# Mutating a minibinder against a Streptomyces alpha-amylase

The target, a Streptomyces protein annotated as alpha-amylase and possibly a single domain of it, is: MAPATDPAPSCVTVYESWRYTQVENACAETMSLQVVYQDGAEGPCHTVRSGDVTTIGEGYLGPHGRVHHVAVCAAPVSATGVAPVG

The starting 94-residue minibinder is: SNNNFFAGMTPENRELDRLITEAILLLKTDRKRAEEIIRKIYEMLAEANPTVARIFYELMTTGDAEKARAEAEKLPESHREAMLYIISKFMRLN

In silico complex, binder last:
Amino acid sequence: MAPATDPAPSCVTVYESWRYTQVENACAETMSLQVVYQDGAEGPCHTVRSGDVTTIGEGYLGPHGRVHHVAVCAAPVSATGVAPVG
Amino acid sequence: SNNNFFAGMTPENRELDRLITEAILLLKTDRKRAEEIIRKIYEMLAEANPTVARIFYELMTTGDAEKARAEAEKLPESHREAMLYIISKFMRLN
Repeated sequence: MAPATDPAPSCVTVYESWRYTQVENACAETMSLQVVYQDGAEGPCHTVRSGDVTTIGEGYLGPHGRVHHVAVCAAPVSATGVAPVG
Repeated sequence: SNNNFFAGMTPENRELDRLITEAILLLKTDRKRAEEIIRKIYEMLAEANPTVARIFYELMTTGDAEKARAEAEKLPESHREAMLYIISKFMRLN
């Protein structure tokens, strides 16, 4: 059981807005990151490459409110992305 | 430390804050243009939170800050903080 409370390192910066939550990964390595909201909800795990800014969660006007923190998560096992559309 | 709920590093917060300020200031000088901006803000807010959008719209169209504040007090903290910020700006600039 992987803990969802393993906080991201300080080289990850969180940007909250009314509309969505983004992270910037200034770490040297690709990170797997998820939002943990103040209401206890957890967002899905996202792979965020070094140097990227990626939307990984909802904004604070959304149903879960403000972010509590961003956590390191276990990367999805089937991260092949081989799912044809249509 | 941020005393401005919409202040921050994101362009989304700055754009919404700018539009709200513009709409409030225009209410006194160009009501038709203000109403256009108010509807744009309403549509933006409604995608995330229809309740906040409704309270905002009623505030801007009626000017009833006391009602808006009473409704905002019923919201979860983050939604309430956003609405109280907007109401405060309305009272300062209107």

The site comprises target strand residues Y15, E16 and Y20, plus two loop regions, S17 to R19 and Y60 to R66. Every structure and binding effect here is computed, not measured. Each mutant is compared with the parent sequence, meaning the best design so far, and mutated positions always belong to the binder.

## Mutant 1

The mutation is E to F at position 12, in helix 1, where the glutamate rests against target Y20 and forms a backbone hydrogen bond with W18. The predicted effect is negative, and the complex cannot be modelled reliably. Phenylalanine could keep a backbone bond, so its rigid bulk or lack of charge is the likelier problem.

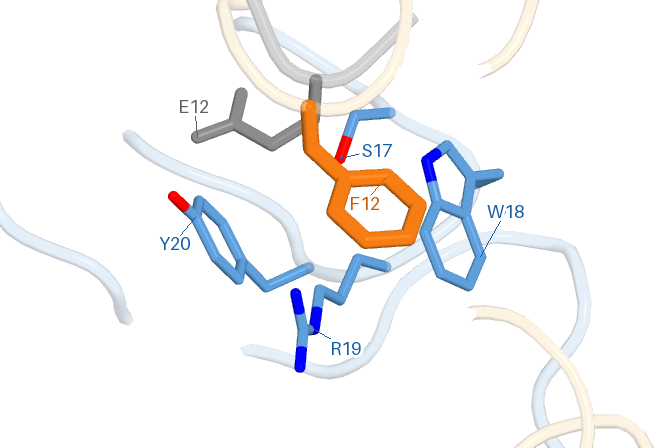
E to F at position 12 near target W18 and Y20, with the old side chain gray, the new one orange and the target blue. Here and below, any dashes link polar atoms that lie close in one sampled model; only those that persist from model to model count as bonds in the text.

## Mutant 2

Next is N to W at position 13. This helix 1 asparagine touches target S17 and hydrogen bonds to Y60 and the W18 backbone. Predicted binding is weaker, with no dependable pose. An indole is probably too large for a spot where a short polar group links both target loops.

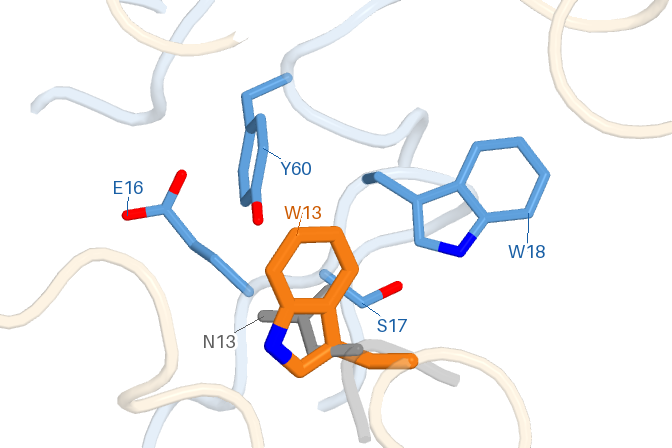
N to W at position 13, beside target S17, W18 and Y60.

## Mutant 3

This mutant combines E to G at position 47, A to V at position 48 and N to Q at position 49. In the parent, E47 forms a salt bridge with target R19, A48 touches W18, and N49 contacts L61 and hydrogen bonds to its backbone.

Predicted binding is essentially unchanged, and the parent stays. The salt bridge disappears and binder S78 leaves target R66, but valine reaches both W18 and L61, while glutamine preserves the asparagine's contacts. Gains and losses may cancel.

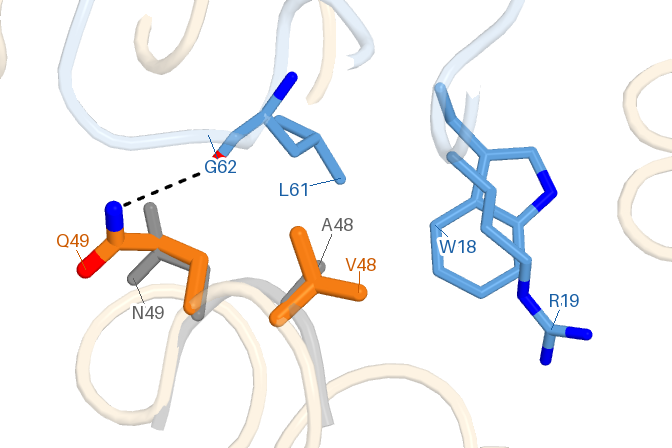
A to V at position 48 and N to Q at position 49, with target W18, R19 and L61.

## Mutant 4

The mutations are F to I at position 5, E to I at position 12 and N to L at position 49. The old residues engage target Y60, W18 and Y20, and L61, respectively. This is a much poorer predicted binder, and its placement is uncertain. Losing an aromatic ring and two polar groups could each contribute.

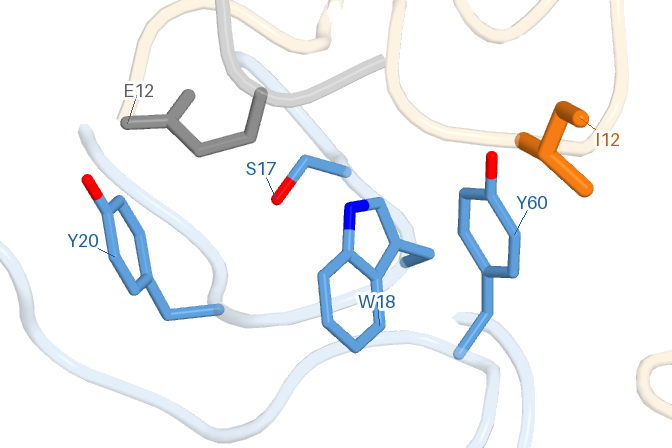
E to I at position 12, near target S17, W18 and Y20.

## Mutant 5

Here we have F to W at position 5, E to V at position 12 and N to M at position 13, all residues that contact target Y60 or W18. The predicted effect is strongly negative, and no convincing complex emerges. Methionine cannot reproduce the hydrogen bonds of binder N13, although that is only one possible cause.

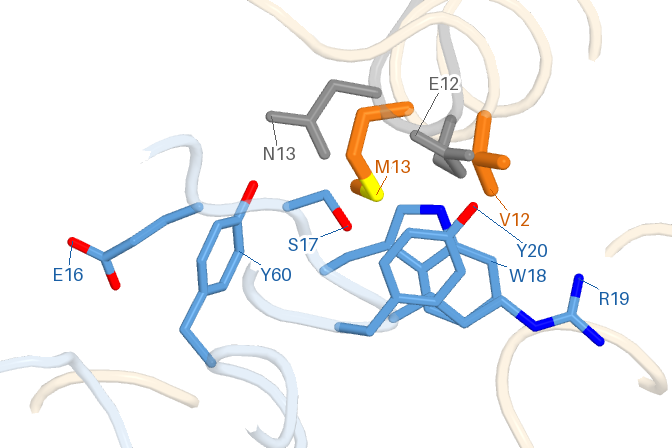
N to M at position 13 and E to V at position 12, with target W18, Y20 and Y60.

## Mutant 6

The mutation is H to F at position 79, in helix 5. The histidine lies against target L61 and hydrogen bonds to the backbone of L61 and G62. The mutant is inferior by the score and has no trustworthy pose. A purely hydrocarbon ring may sit badly against those polar backbone groups.

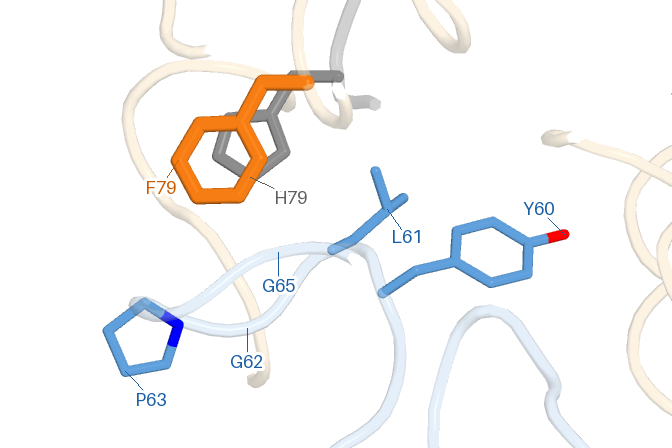
H to F at position 79, beside target L61 and G62.

## Mutant 7

This one pairs N to F at position 4 with N to D at position 13. Loop residue N4 has no stable contact, while N13 bridges target S17, W18 and Y60. Predicted binding is stronger, and this becomes the parent sequence.

F4 now lies against target Y60. D13 keeps both hydrogen bonds and also packs against Y60. Aspartate preserves asparagine's shape and phenylalanine adds nonpolar surface, so either or both could explain the gain.

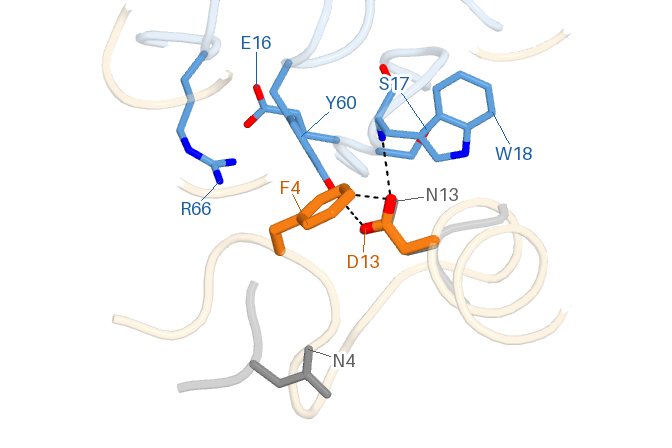
N to D at position 13 and N to F at position 4, around target S17, W18 and Y60.

## Mutant 8

The change is F to Y at position 4, adding a hydroxyl to the ring that contacts target Y60. The result is a poorer predicted binder. Tyrosine only grazes target Y60 and R66, suggesting that the hydroxyl keeps the ring from settling in.

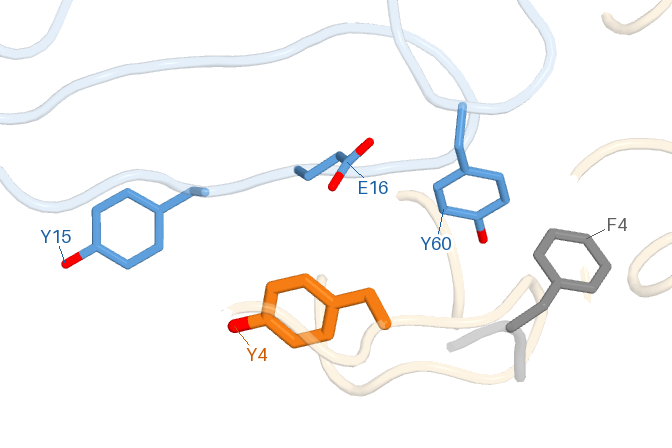
F to Y at position 4, with target Y15, E16 and Y60.

## Mutant 9

The mutations are D to E at position 13, N to H at position 49 and E to D at position 81. D13 bonds to target W18 and Y60, N49 bonds to L61, and E81 just brushes R66. Predicted binding is far weaker, with the pose unresolved. Glutamate's extra carbon might misalign the bonds at position 13, but the other changes could matter too.

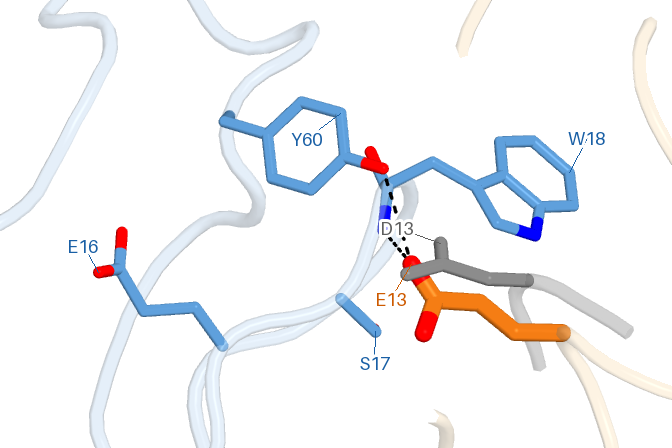
D to E at position 13, near target S17, W18 and Y60.

## Mutant 10

This mutant carries E to A at position 12, A to L at position 48 and H to S at position 79. E12 has a backbone bond with target W18, A48 touches W18 and L61, and H79 bonds to L61 and G62. It is markedly inferior by the score. Without a credible model, I cannot separate possible crowding by leucine from the shortening of two side chains.

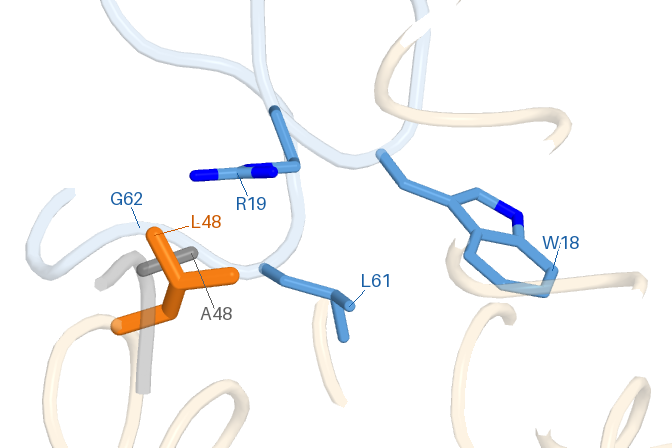
A to L at position 48, with target W18, R19 and L61.

## Mutant 11

The mutation is F to H at position 4, again changing the ring against target Y60. The predicted effect is negative, and histidine holds no lasting contact. Together with the tyrosine result, this suggests that the position prefers a nonpolar ring.

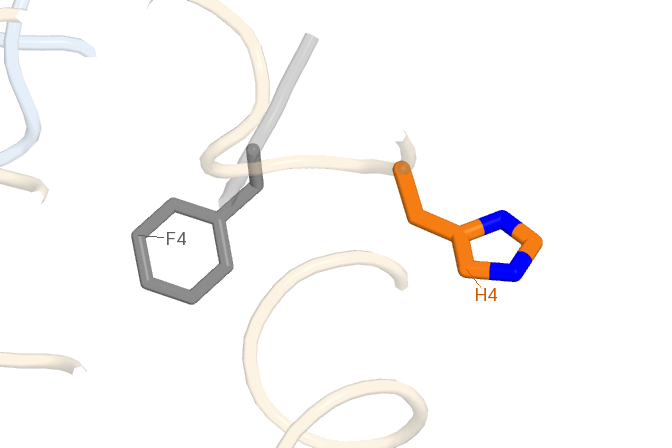
F to H at position 4, with no target residue near enough to be drawn.

## Mutant 12

Next comes T to L at position 10, a loop residue touching target S17. Predicted binding is weaker. Leucine contacts both Y15 and S17 on the target, and binder S78 gains target G65, so the contacts do not explain the decline.

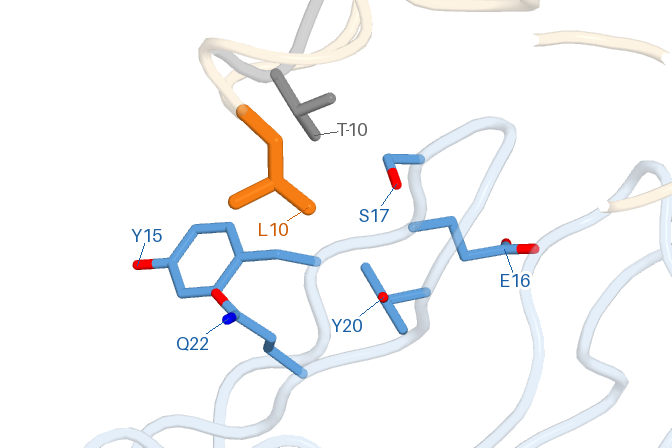
T to L at position 10, beside target Y15 and S17.

## Mutant 13

The mutations are E to R at position 12, L to R at position 16 and L to F at position 45. All three parent residues contact target W18. This is a far poorer predicted binder, with no reliable placement. The arginines put positive charge near target R19, and phenylalanine may crowd W18, but neither explanation is tested alone.

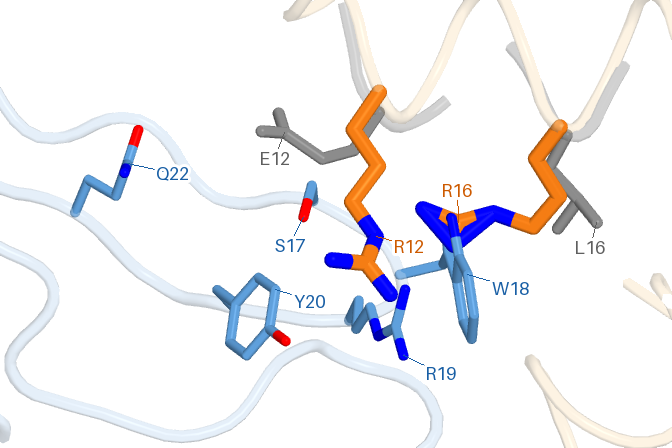
E to R at position 12 and L to R at position 16, near target W18, R19 and Y20.

## Mutant 14

The mutation is A to I at position 48, where helix 2 meets target W18 and L61. The mutant is superior by the score and becomes the parent sequence.

Isoleucine touches W18, L61 and now R19, probably filling space that alanine leaves empty. Elsewhere, binder S78 packs against target Y60, and binder E81 forms a salt bridge with target R66.

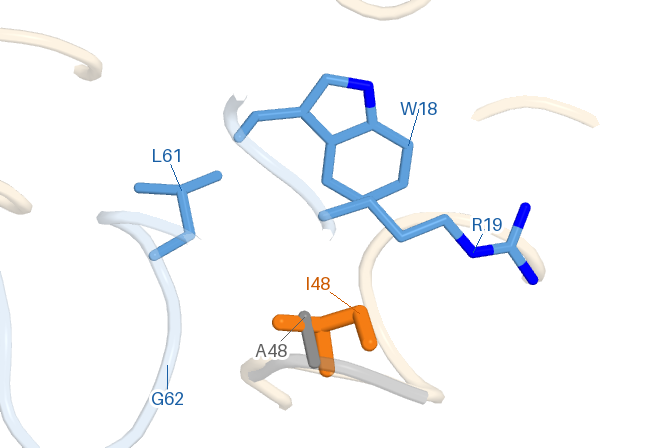
A to I at position 48, among target W18, R19 and L61.

## Mutant 15

This combines E to Y at position 12, L to R at position 16 and S to A at position 78. In this parent, E12 hydrogen bonds to target W18 and Y20, L16 touches W18, and S78 contacts R66 and bonds to the Y60 backbone. Predicted binding is much weaker, and the pose is doubtful. Lost hydrogen bonds and a charge beside W18 are both plausible causes.

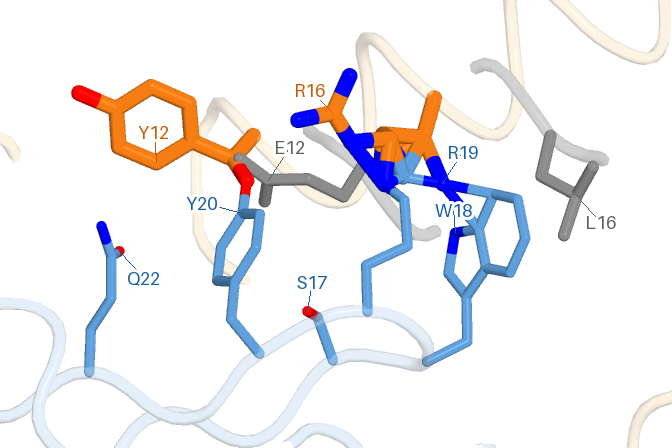
E to Y at position 12 and L to R at position 16, with target W18, R19 and Y20.

## Mutant 16

The mutations are F to Y at position 4 and H to G at position 79, which contact target Y60 and the L61–G62 segment, respectively. The predicted effect is negative.

Y4 merely skims target R66, and G79 hardly reaches L61. Binder V52 also loses target L61, and binder S78 loses R66. Tyrosine is already unfavorable alone in mutant 8, so glycine's share is unclear.

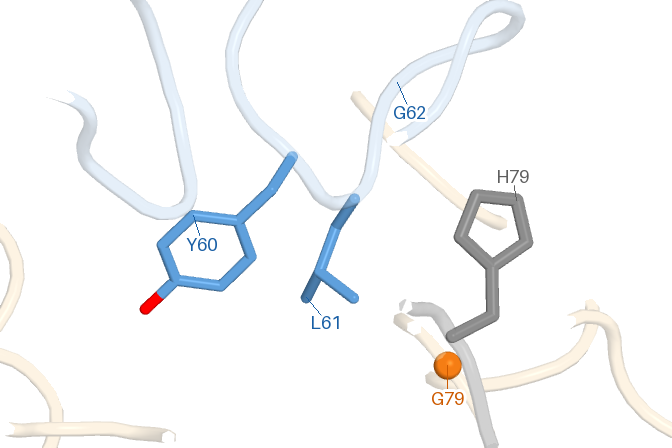
H to G at position 79, next to target Y60, L61 and G62.

## Mutant 17

Here the changes are F to M at position 5 and L to E at position 45. F5 only lightly touches target Y60 and R66, while L45 packs against W18. The mutant is far inferior by the score and lacks a convincing pose. A carboxylate pressed against the indole seems the likelier cause, though it is not isolated.

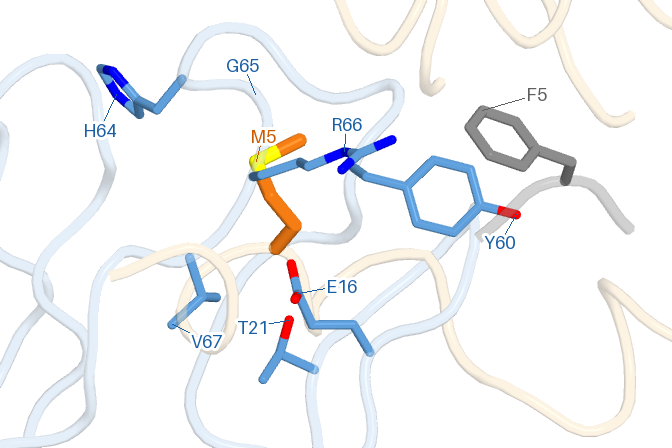
F to M at position 5, near target Y60 and R66.

## Mutant 18

This mutant has F to Y at position 5, L to M at position 16 and H to Q at position 79. F5 grazes target Y60 and R66, L16 touches W18, and H79 bonds to L61 and G62. It is a better predicted binder and becomes the parent sequence.

Y5 packs against target Y60 and R66, M16 keeps W18, and binder F6 gains a backbone hydrogen bond with Y60. Q79 retains contact with L61 without histidine's hydrogen bonds. Binder S78 stops packing against Y60 and R66, and the E81 salt bridge goes. A better seated N-terminal loop may outweigh these losses, but no single mutation can be credited.

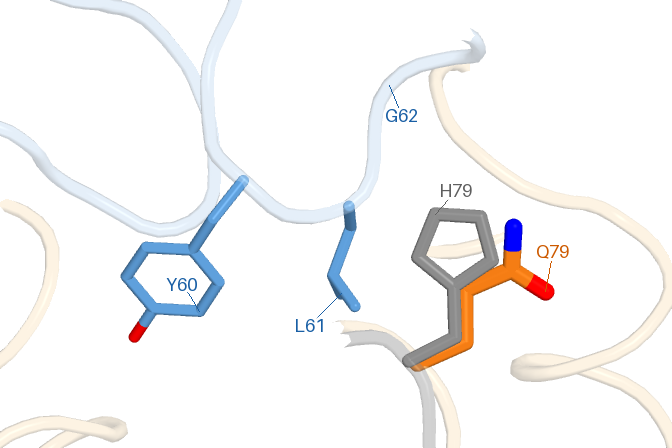
H to Q at position 79, beside target Y60, L61 and G62.

## Mutant 19

The mutation is L to N at position 45, the helix 2 leucine against target W18. Predicted binding is far weaker, and no dependable complex is found. Asparagine is similar in size, so the loss of hydrophobic surface against the indole is the likely reason.

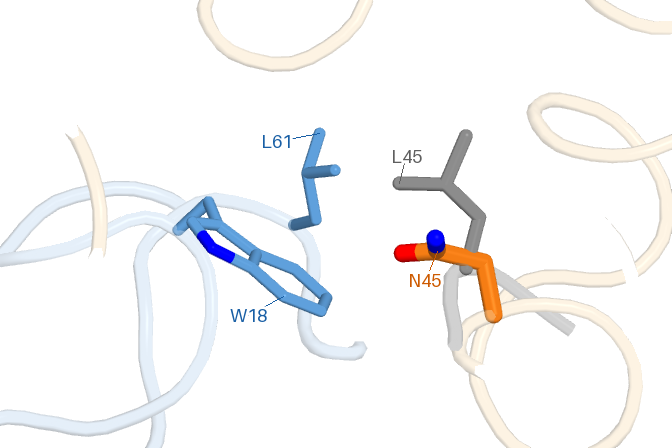
L to N at position 45, with target W18 and L61.

## What the target wants

The best design is mutant 18: SNNFYFAGMTPEDREMDRLITEAILLLKTDRKRAEEIIRKIYEMLAEINPTVARIFYELMTTGDAEKARAEAEKLPESQREAMLYIISKFMRLN

It carries F4, Y5, D13, M16, I48 and Q79, and is a far better predicted binder than the start, with a confidently modelled interface.

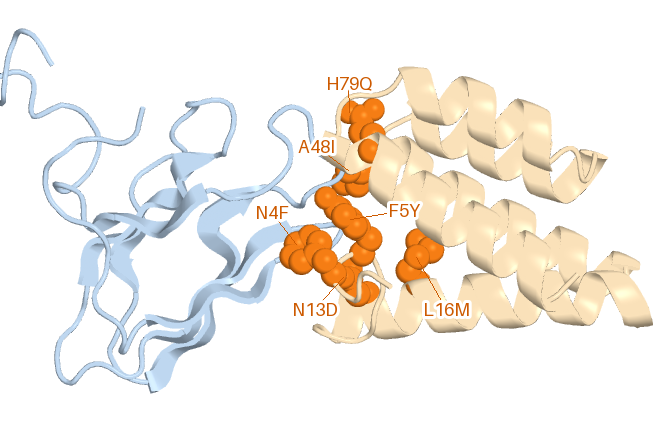
The final complex, with the target pale blue, the binder pale orange and side chains that differ from the start as orange spheres.

The predictions favor surrounding target W18 with hydrophobic residues: binder F6, M16, M44, L45 and I48. Single mutations support leucine at 45 and isoleucine at 48, which also covers target L61 alongside binder V52 and Q79. Around target Y60 and R66, they favor aromatics at binder positions 4 and 5, specifically phenylalanine at 4.

They also favor a short polar residue at 13 to link target W18 and Y60, and keeping threonine at 10 and glutamate at 12. Binder N49 and S78 supply hydrogen bonds to the target backbone, and E47 pairs with target R19, although their individual value is untested.

The choices to avoid, on these predictions, are polar side chains at 45, polar rings at 4, leucine at 10, tryptophan at 13, and phenylalanine at 12 or 79.